# Nanobody variants against a Synechococcus lysozyme inhibitor

## Target and site

The target was the membrane-bound lysozyme inhibitor of c-type lysozyme from an unclassified Synechococcus, possibly one domain of it. Proteins of this family protect bacteria by blocking lysozyme. The binder was a nanobody, numbered sequentially along its chain. All structures and outcomes here are computed; no binding has been measured.

Target: MSYRCSGGEQLEATYYELRDRSLAFVRLRLPDGRQLTLPQIASASGARFSADRELTWWIKGNSGFLQQRDSEGEWRVTLKDCDSVV

Starting design: QVQLVESGGGLVQAGGSLRLSCTASGRTSGIVLVAWFRQAPGKERDRVSAIQWEEDMTWYHDSVKGRFTISRDNAKNTVYLQMNSLKPEDTAVYYCAAVEGDPDNPQLFTEYWGQGTQVTVSS

The two are predicted to dock like this:
Amino acid sequence: MSYRCSGGEQLEATYYELRDRSLAFVRLRLPDGRQLTLPQIASASGARFSADRELTWWIKGNSGFLQQRDSEGEWRVTLKDCDSVV
Amino acid sequence: QVQLVESGGGLVQAGGSLRLSCTASGRTSGIVLVAWFRQAPGKERDRVSAIQWEEDMTWYHDSVKGRFTISRDNAKNTVYLQMNSLKPEDTAVYYCAAVEGDPDNPQLFTEYWGQGTQVTVSS
Repeated sequence: MSYRCSGGEQLEATYYELRDRSLAFVRLRLPDGRQLTLPQIASASGARFSADRELTWWIKGNSGFLQQRDSEGEWRVTLKDCDSVV
Repeated sequence: QVQLVESGGGLVQAGGSLRLSCTASGRTSGIVLVAWFRQAPGKERDRVSAIQWEEDMTWYHDSVKGRFTISRDNAKNTVYLQMNSLKPEDTAVYYCAAVEGDPDNPQLFTEYWGQGTQVTVSS
């Protein structure tokens, strides 16, 4: 699934769940070329995929955003208003 | 194509430590994630921890956070689970699983499982 974010960034996401449903994850290709594989974690709304205390990809419907911890330890949105493009 | 072998299980007293190993062989260049799971008798398989292969970003279930540490040795194609401060409720068969991505078809993944290693924590 391809997303385009408000800053013009592009992000590719592929979602997968193991056959026994013991783990779901997303494979991301970030605009900077990094590839990450993030387990799904609990969320009250939508779906959230995270590496502990590092990075979170959060989606609801056809939209998503990326959060990362800054140097002060605060979560900041680093890609926002990412909408699926097909 | 990828074979996984777990080792390091055994019997240990509560408060003790064990180090599990998950060694991958075969064509390991496509692995993107390795995860540890555990299954106690009569229970569903629960996830314990995961490490992504390309960057060492980790995840831990809350019940093991601060006690267990997942790590990787690239030279040995091995993922470790260091288990400290073990409790009787940690008793289970521990499995590792690896997820392989397909470089030609990035929407396709293949999952591989080890045979499991028994961990028993006595009081």

The target site was mostly strand, with loops at its edges. F25, L36, L38 and P39 gave it a greasy centre, L18 and L23 added greasy loop surface, and R27, R34 and R19 brought positive charge. Target D20 and D52 were negative spots at the rim.

In the starting design, CDR2 crossed target residues 34–39 and 51–54, CDR1 sat over F25, R27 and T37, and CDR3 reached Y16, L18 and R19. Framework R45 and K65 formed salt bridges with target D20 and D52.

Each variant was compared with the reference, the best design so far. Its mutations were carried forward only if it was predicted to bind better.

## E55K and Q107W

In CDR2, binder E55 formed a salt bridge with target R34 and lay against L36. Q107, in CDR3, only grazed T14. The variant was predicted to bind far worse than the reference. The model settled on no placement, so no new contacts can be read. Lysine probably repelled R34, where glutamate had paired with it.

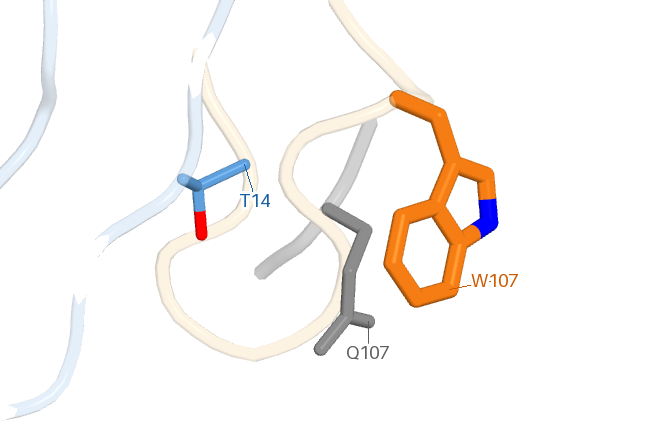
Q107W near target T14, laid onto the earlier design's pose, with the old side chain gray, the new one orange and the target blue. Dashes in these pictures mark polar contacts in a single prediction; the text goes by what most predictions agree on, which may be fewer bonds.

## A50E, E54Y and P106K

Binder E54, in CDR2, formed a salt bridge with target R27. A50 (CDR2) and P106 (CDR3) made only marginal contact, with P39 and T14 respectively. By the model, this variant was much less likely to bind, and it had no reliable pose. E54Y removed the negative charge facing R27, a plausible part of the loss, though the three mutations cannot be separated.

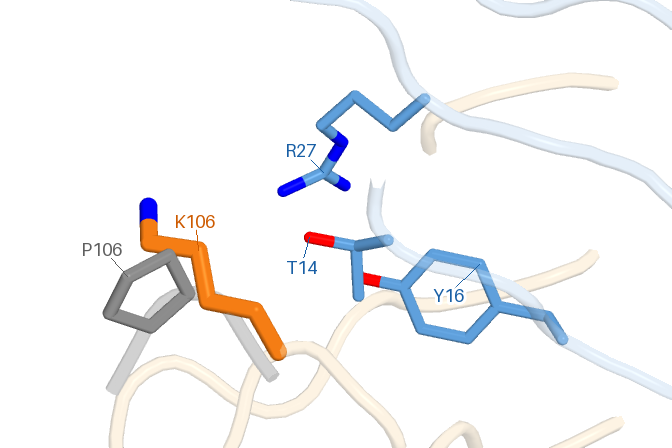
P106K near target T14, Y16 and R27.

## L33W and E54D

L33, in CDR1, packed against target F25 and T37, while binder E54 paired with R27. The variant came out far behind in the prediction, again without a dependable pose. Tryptophan is much larger than leucine and may have been too bulky for this spot. Aspartate kept the charge at 54 but is shorter.

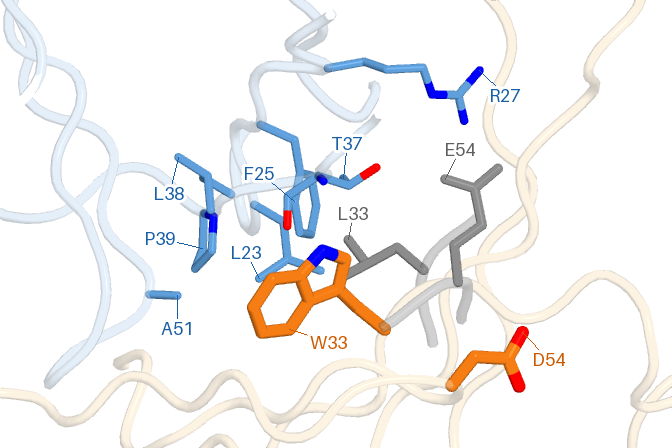
L33W and E54D near target F25, R27, T37 and P39.

## E54D and V99S

E54D was tried again, now with a CDR3 change at V99, which packed on target F25. The prediction was much worse than for the reference, and the interface could not be resolved. Serine is small and polar, so it probably offered F25 less greasy surface. E54D was common to two failed variants, but was never tested alone.

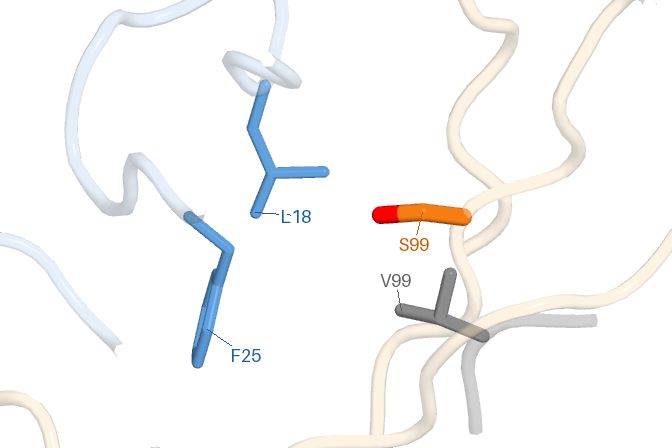
V99S near target L18 and F25.

## L33G, P106Y and E111D

L33 covered F25 and T37, and P106 just brushed T14. E111, late in CDR3, hydrogen-bonded to the Y16 side chain and the R19 backbone, and packed on L18 and R19. This variant was predicted to bind far worse, with no trustworthy placement. Glycine has no side chain to cover F25, which probably contributed; the roles of P106Y and E111D stay open.

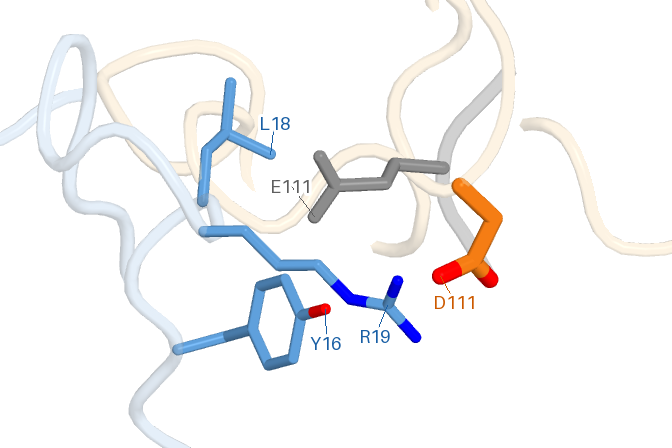
E111D near target Y16, L18 and R19, laid onto the earlier design's pose.

## Q52D and T58A

Q52, in CDR2, packed on target L36 and T37, and its side chain hydrogen-bonded to the T37 backbone. T58 met target D52 through a backbone-to-backbone hydrogen bond. The variant was predicted to bind better, and both mutations entered the reference. Binder D52 kept the bond to the T37 backbone and the L36 contact, but no longer packed on T37. A58 kept its bond, as expected for one that does not use the side chain. E55 also packed on R34. These contacts do not explain the gain.

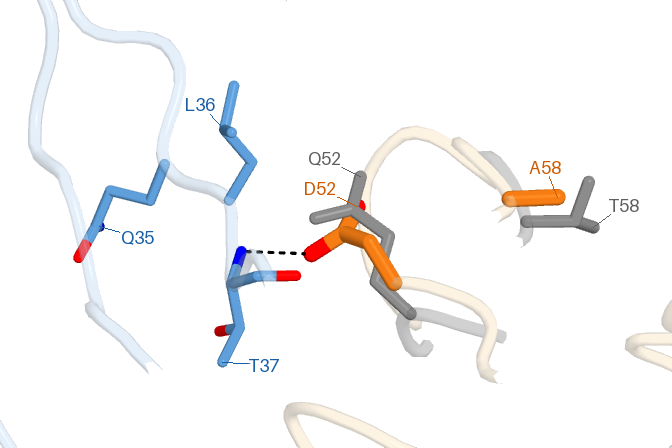
Q52D and T58A near target Q35, L36 and T37.

## L33A, E54I and E55D

L33 still packed on F25 and T37, binder E54 still paired with R27, and E55 lay against R34 and L36. The variant came out far behind the new reference, with no pose to interpret. Alanine probably covered too little of F25, while E54I also removed a negative charge beside R27. Which change mattered most is unknown.

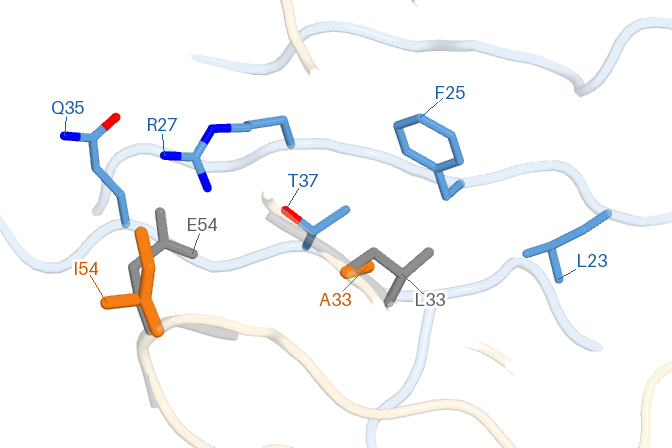
L33A and E54I near target F25, R27 and T37, laid onto the earlier design's pose.

## E55Y and Q107L

E55 packed on target R34 and L36, and Q107 on T14. The variant was predicted to bind worse, though this time the model did place it. Y55 touched R34, Q35 and L36, but L107 hardly met T14, and binder D52 lost its L36 contact. Tyrosine added surface at 55 but gave up the negative charge near R34, which may have cost more than it gained.

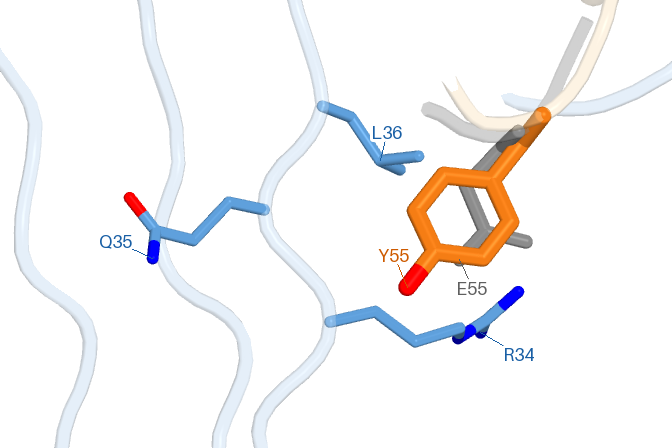
E55Y near target R34, Q35 and L36.

## W53I and M57L

Both residues sit in CDR2. W53 had no steady contact with the target; M57 packed on target A51, E54 and L55. This variant came out ahead in the prediction, and both mutations were carried forward. I53 still had no steady contact. L57 packed on L36, A51 and E54, while E55 no longer packed on R34. Leucine's compact greasy side chain probably suited L36 and A51, but W53I may have contributed too.

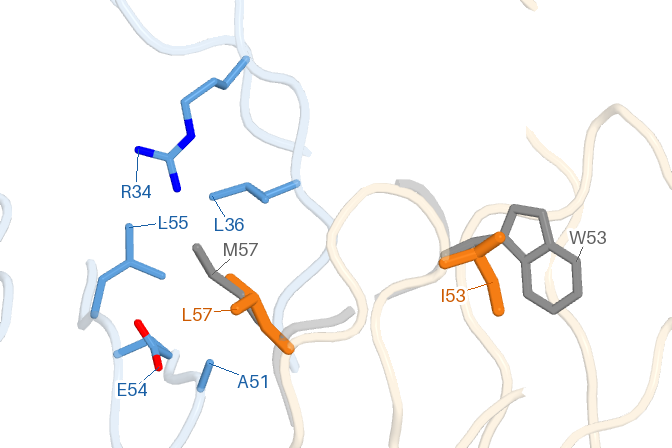
W53I and M57L near target L36, A51, E54 and L55.

## D52E and W59F

Binder D52 packed on L36 and bonded to the T37 backbone. W59, at the end of CDR2, packed on P39, I41 and target D52. The model made this variant far less likely to bind. E52 touched L36 and T37 but lost the backbone hydrogen bond, F59 kept only P39, and the salt bridge between binder E54 and R27 disappeared. Phenylalanine is smaller than tryptophan, which likely explains its reduced reach.

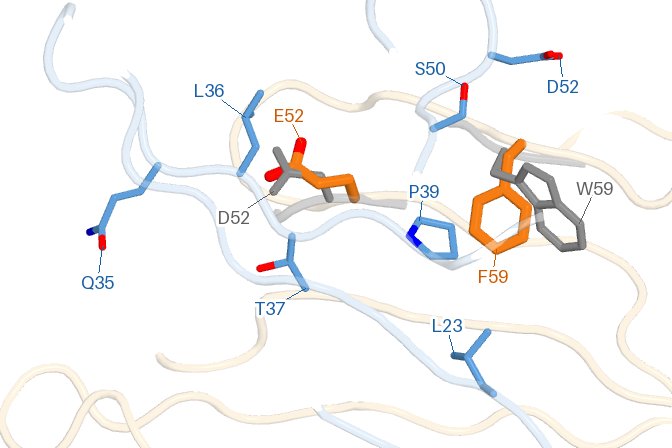
D52E and W59F near target L36, T37, P39 and D52.

## L57R and E111Y

L57 packed on target L36, A51 and E54. E111 bonded to the Y16 side chain and the R19 backbone, and packed on L18. The variant was predicted to be much worse, without a settled pose. Arginine put a charge against greasy L36 and A51, probably a poor match despite target E54 nearby. E111Y may also have hurt.

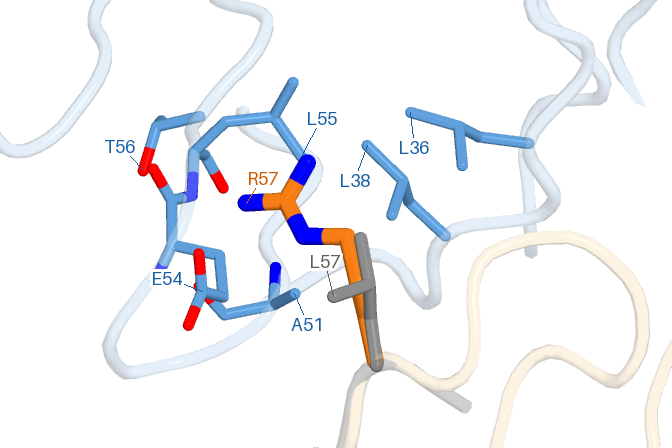
L57R near target L36, A51 and E54, laid onto the earlier design's pose.

## E55S and L57H

Binder E55 formed a salt bridge with R34 and packed on L36; L57 covered L36, A51 and target E54. The prediction fell far below the reference. S55 barely reached L36, and H57 kept A51 and E54 but lost L36. W59 no longer packed on target D52, and Y60 lost its backbone hydrogen bond to that residue. Serine is short and uncharged, so it could not replace the salt bridge.

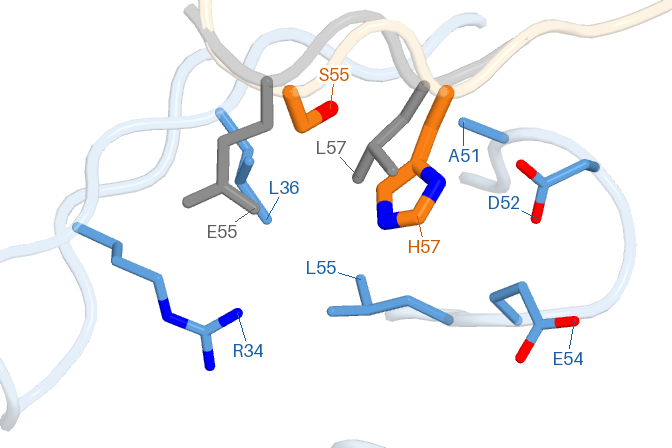
E55S and L57H near target R34, L36, A51 and E54.

## V32N, L33I and F109M

In CDR1, V32 packed on R27 and T37, and L33 on F25 and T37. In CDR3, F109 packed on T14, Y16, F25 and R27. This variant was predicted to bind far worse, and no interface could be read from it. Asparagine swapped a greasy side chain for a polar one, a possible cause, but the three mutations were not separated.

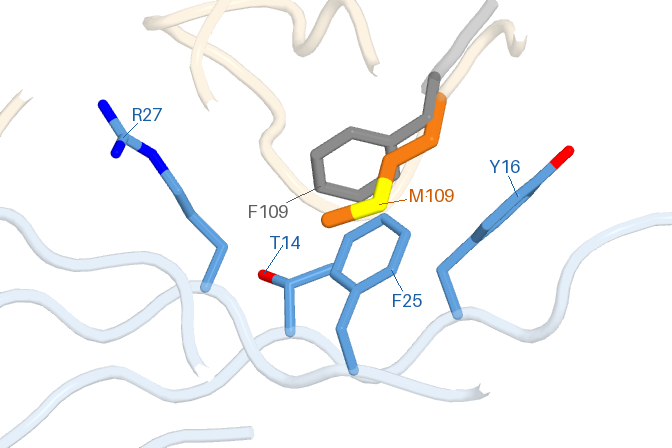
F109M near target T14, Y16, F25 and R27, laid onto the earlier design's pose.

## D52F and Q107S

Binder D52 packed on L36 and bonded to the T37 backbone; Q107 scarcely met T14. The variant came out far behind. F52 packed on F25, T37, L38 and P39, but the whole pose shifted. R47 and E55 gained hydrogen bonds to the S22 and T37 backbones, while V32 lost R27 and T37, and L33 lost T37. S107 still scarcely met T14. The large ring probably did not fit where aspartate had sat.

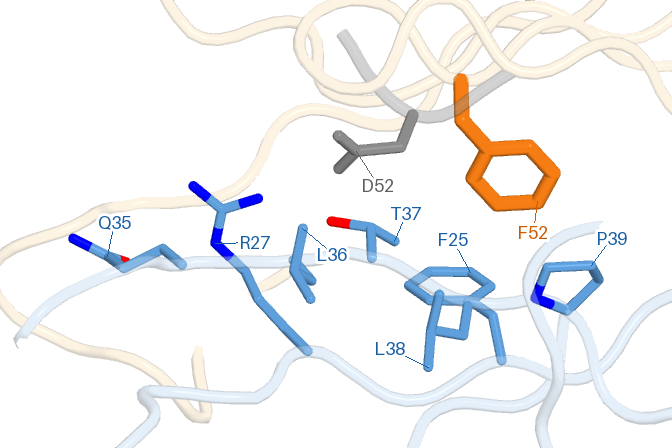
D52F near target F25, L36, T37, L38 and P39.

## L57W and P106M

L57 packed on L36, A51 and target E54, and P106 lightly touched T14. By the model, binding was far less likely than for the reference, and no pose held up. Tryptophan is greasy but much larger than leucine, so size is the likelier problem at 57. P106M cannot be excluded.

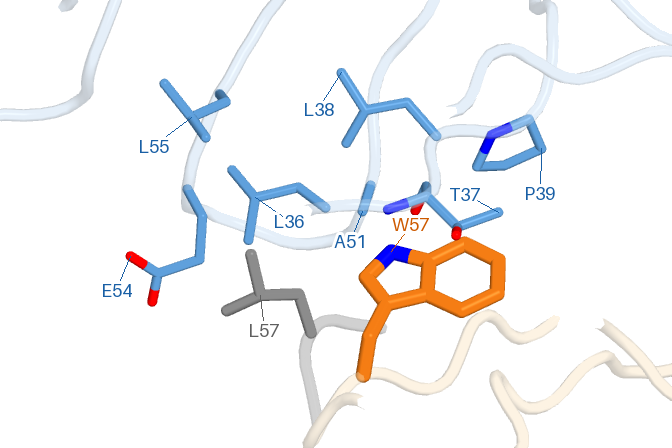
L57W near target L36, A51 and E54.

## L33I, G101I and F109M

L33 packed on F25 and T37, F109 on T14, Y16, F25 and R27, and CDR3 residue G101 had no steady contact. The variant was predicted to bind better, and all three mutations joined the reference. I33 kept its contacts and added P39, I101 packed on Y16 and R27, and M109 packed on Y16, L18 and F25. Some neighbouring contacts shifted: binder D52 exchanged L36 for T37, F37 lost L23, and R47 lost S22. I101 probably helped by adding greasy surface where glycine had none. L33I and F109M had failed alongside V32N, so V32N was harmful, G101I was helpful, or both.

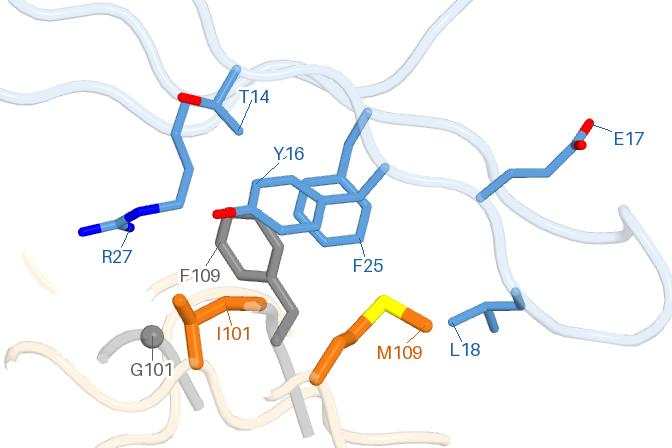
G101I and F109M near target Y16, L18, F25 and R27.

## I33E and E55N

I33 packed on F25, T37 and P39; E55 paired with R34 and packed on L36. The prediction was far worse. E33 kept F25 and T37 but lost P39. N55 hydrogen-bonded to the Q35 backbone and kept L36, without the salt bridge. Binder E54 regained its salt bridge with R27, yet this did not rescue the variant. A charge against greasy F25 was probably unfavourable.

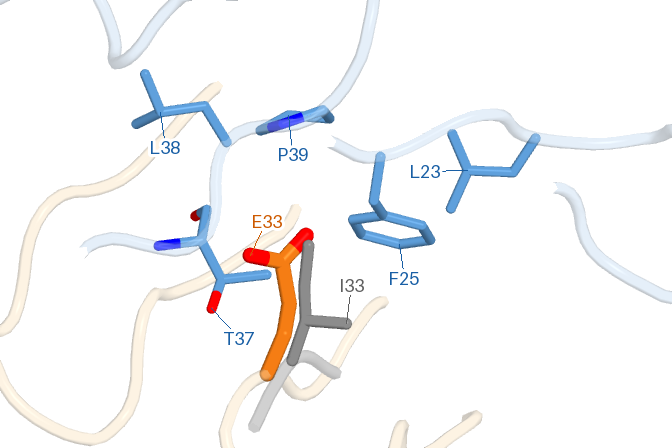
I33E near target F25, T37 and P39.

## The final design

The best design overall was the variant with L33I, G101I and F109M, which also carried Q52D, T58A, W53I and M57L. It was predicted to bind far better than the starting design, with a confidently modelled interface.

Final design: QVQLVESGGGLVQAGGSLRLSCTASGRTSGIVIVAWFRQAPGKERDRVSAIDIEEDLAWYHDSVKGRFTISRDNAKNTVYLQMNSLKPEDTAVYYCAAVEIDPDNPQLMTEYWGQGTQVTVSS

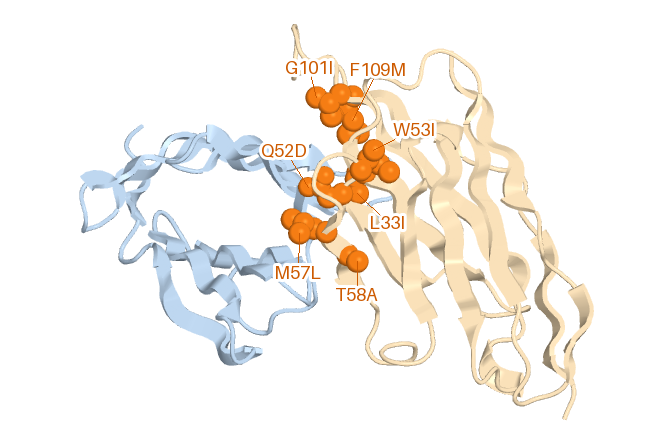
The whole final complex, with the target pale blue, the binder pale orange and the side chains that differ from the start shown as orange spheres.

## What this target wants from a binder

The predictions favor a greasy core ringed by charge. Position 33 should be a mid-sized aliphatic residue against F25, T37 and P39: leucine and isoleucine both appeared in references, while variants with glycine, alanine, tryptophan or glutamate there all fell far behind. V32 and V99 support this core, and their polar replacements occurred only in failed variants. Position 57 favors leucine against L36 and A51; arginine, histidine and tryptophan all came with large predicted losses.

Position 55 favors glutamate, facing R34 and L36. Lysine, aspartate, tyrosine, serine and asparagine never came out ahead. Glutamate at 54 is also the safer choice, although its salt bridge with R27 is absent from the final model. Position 52 favors aspartate, bonded to the T37 backbone; glutamate and phenylalanine did not hold that bond. W59 covers P39, I41 and target D52, and E111 reaches L18 and the R19 backbone; no replacement for either succeeded.

In CDR3, isoleucine at 101 and methionine at 109 work together in the final design against Y16 and its neighbours. At the rim, R45 and K65 pair with target D20 and D52.

What to avoid is positive charge facing R34, charged or oversized side chains against the greasy centre, and small or polar ones where F25 needs cover. Since every variant combined mutations, these remain computed preferences, not proven single effects.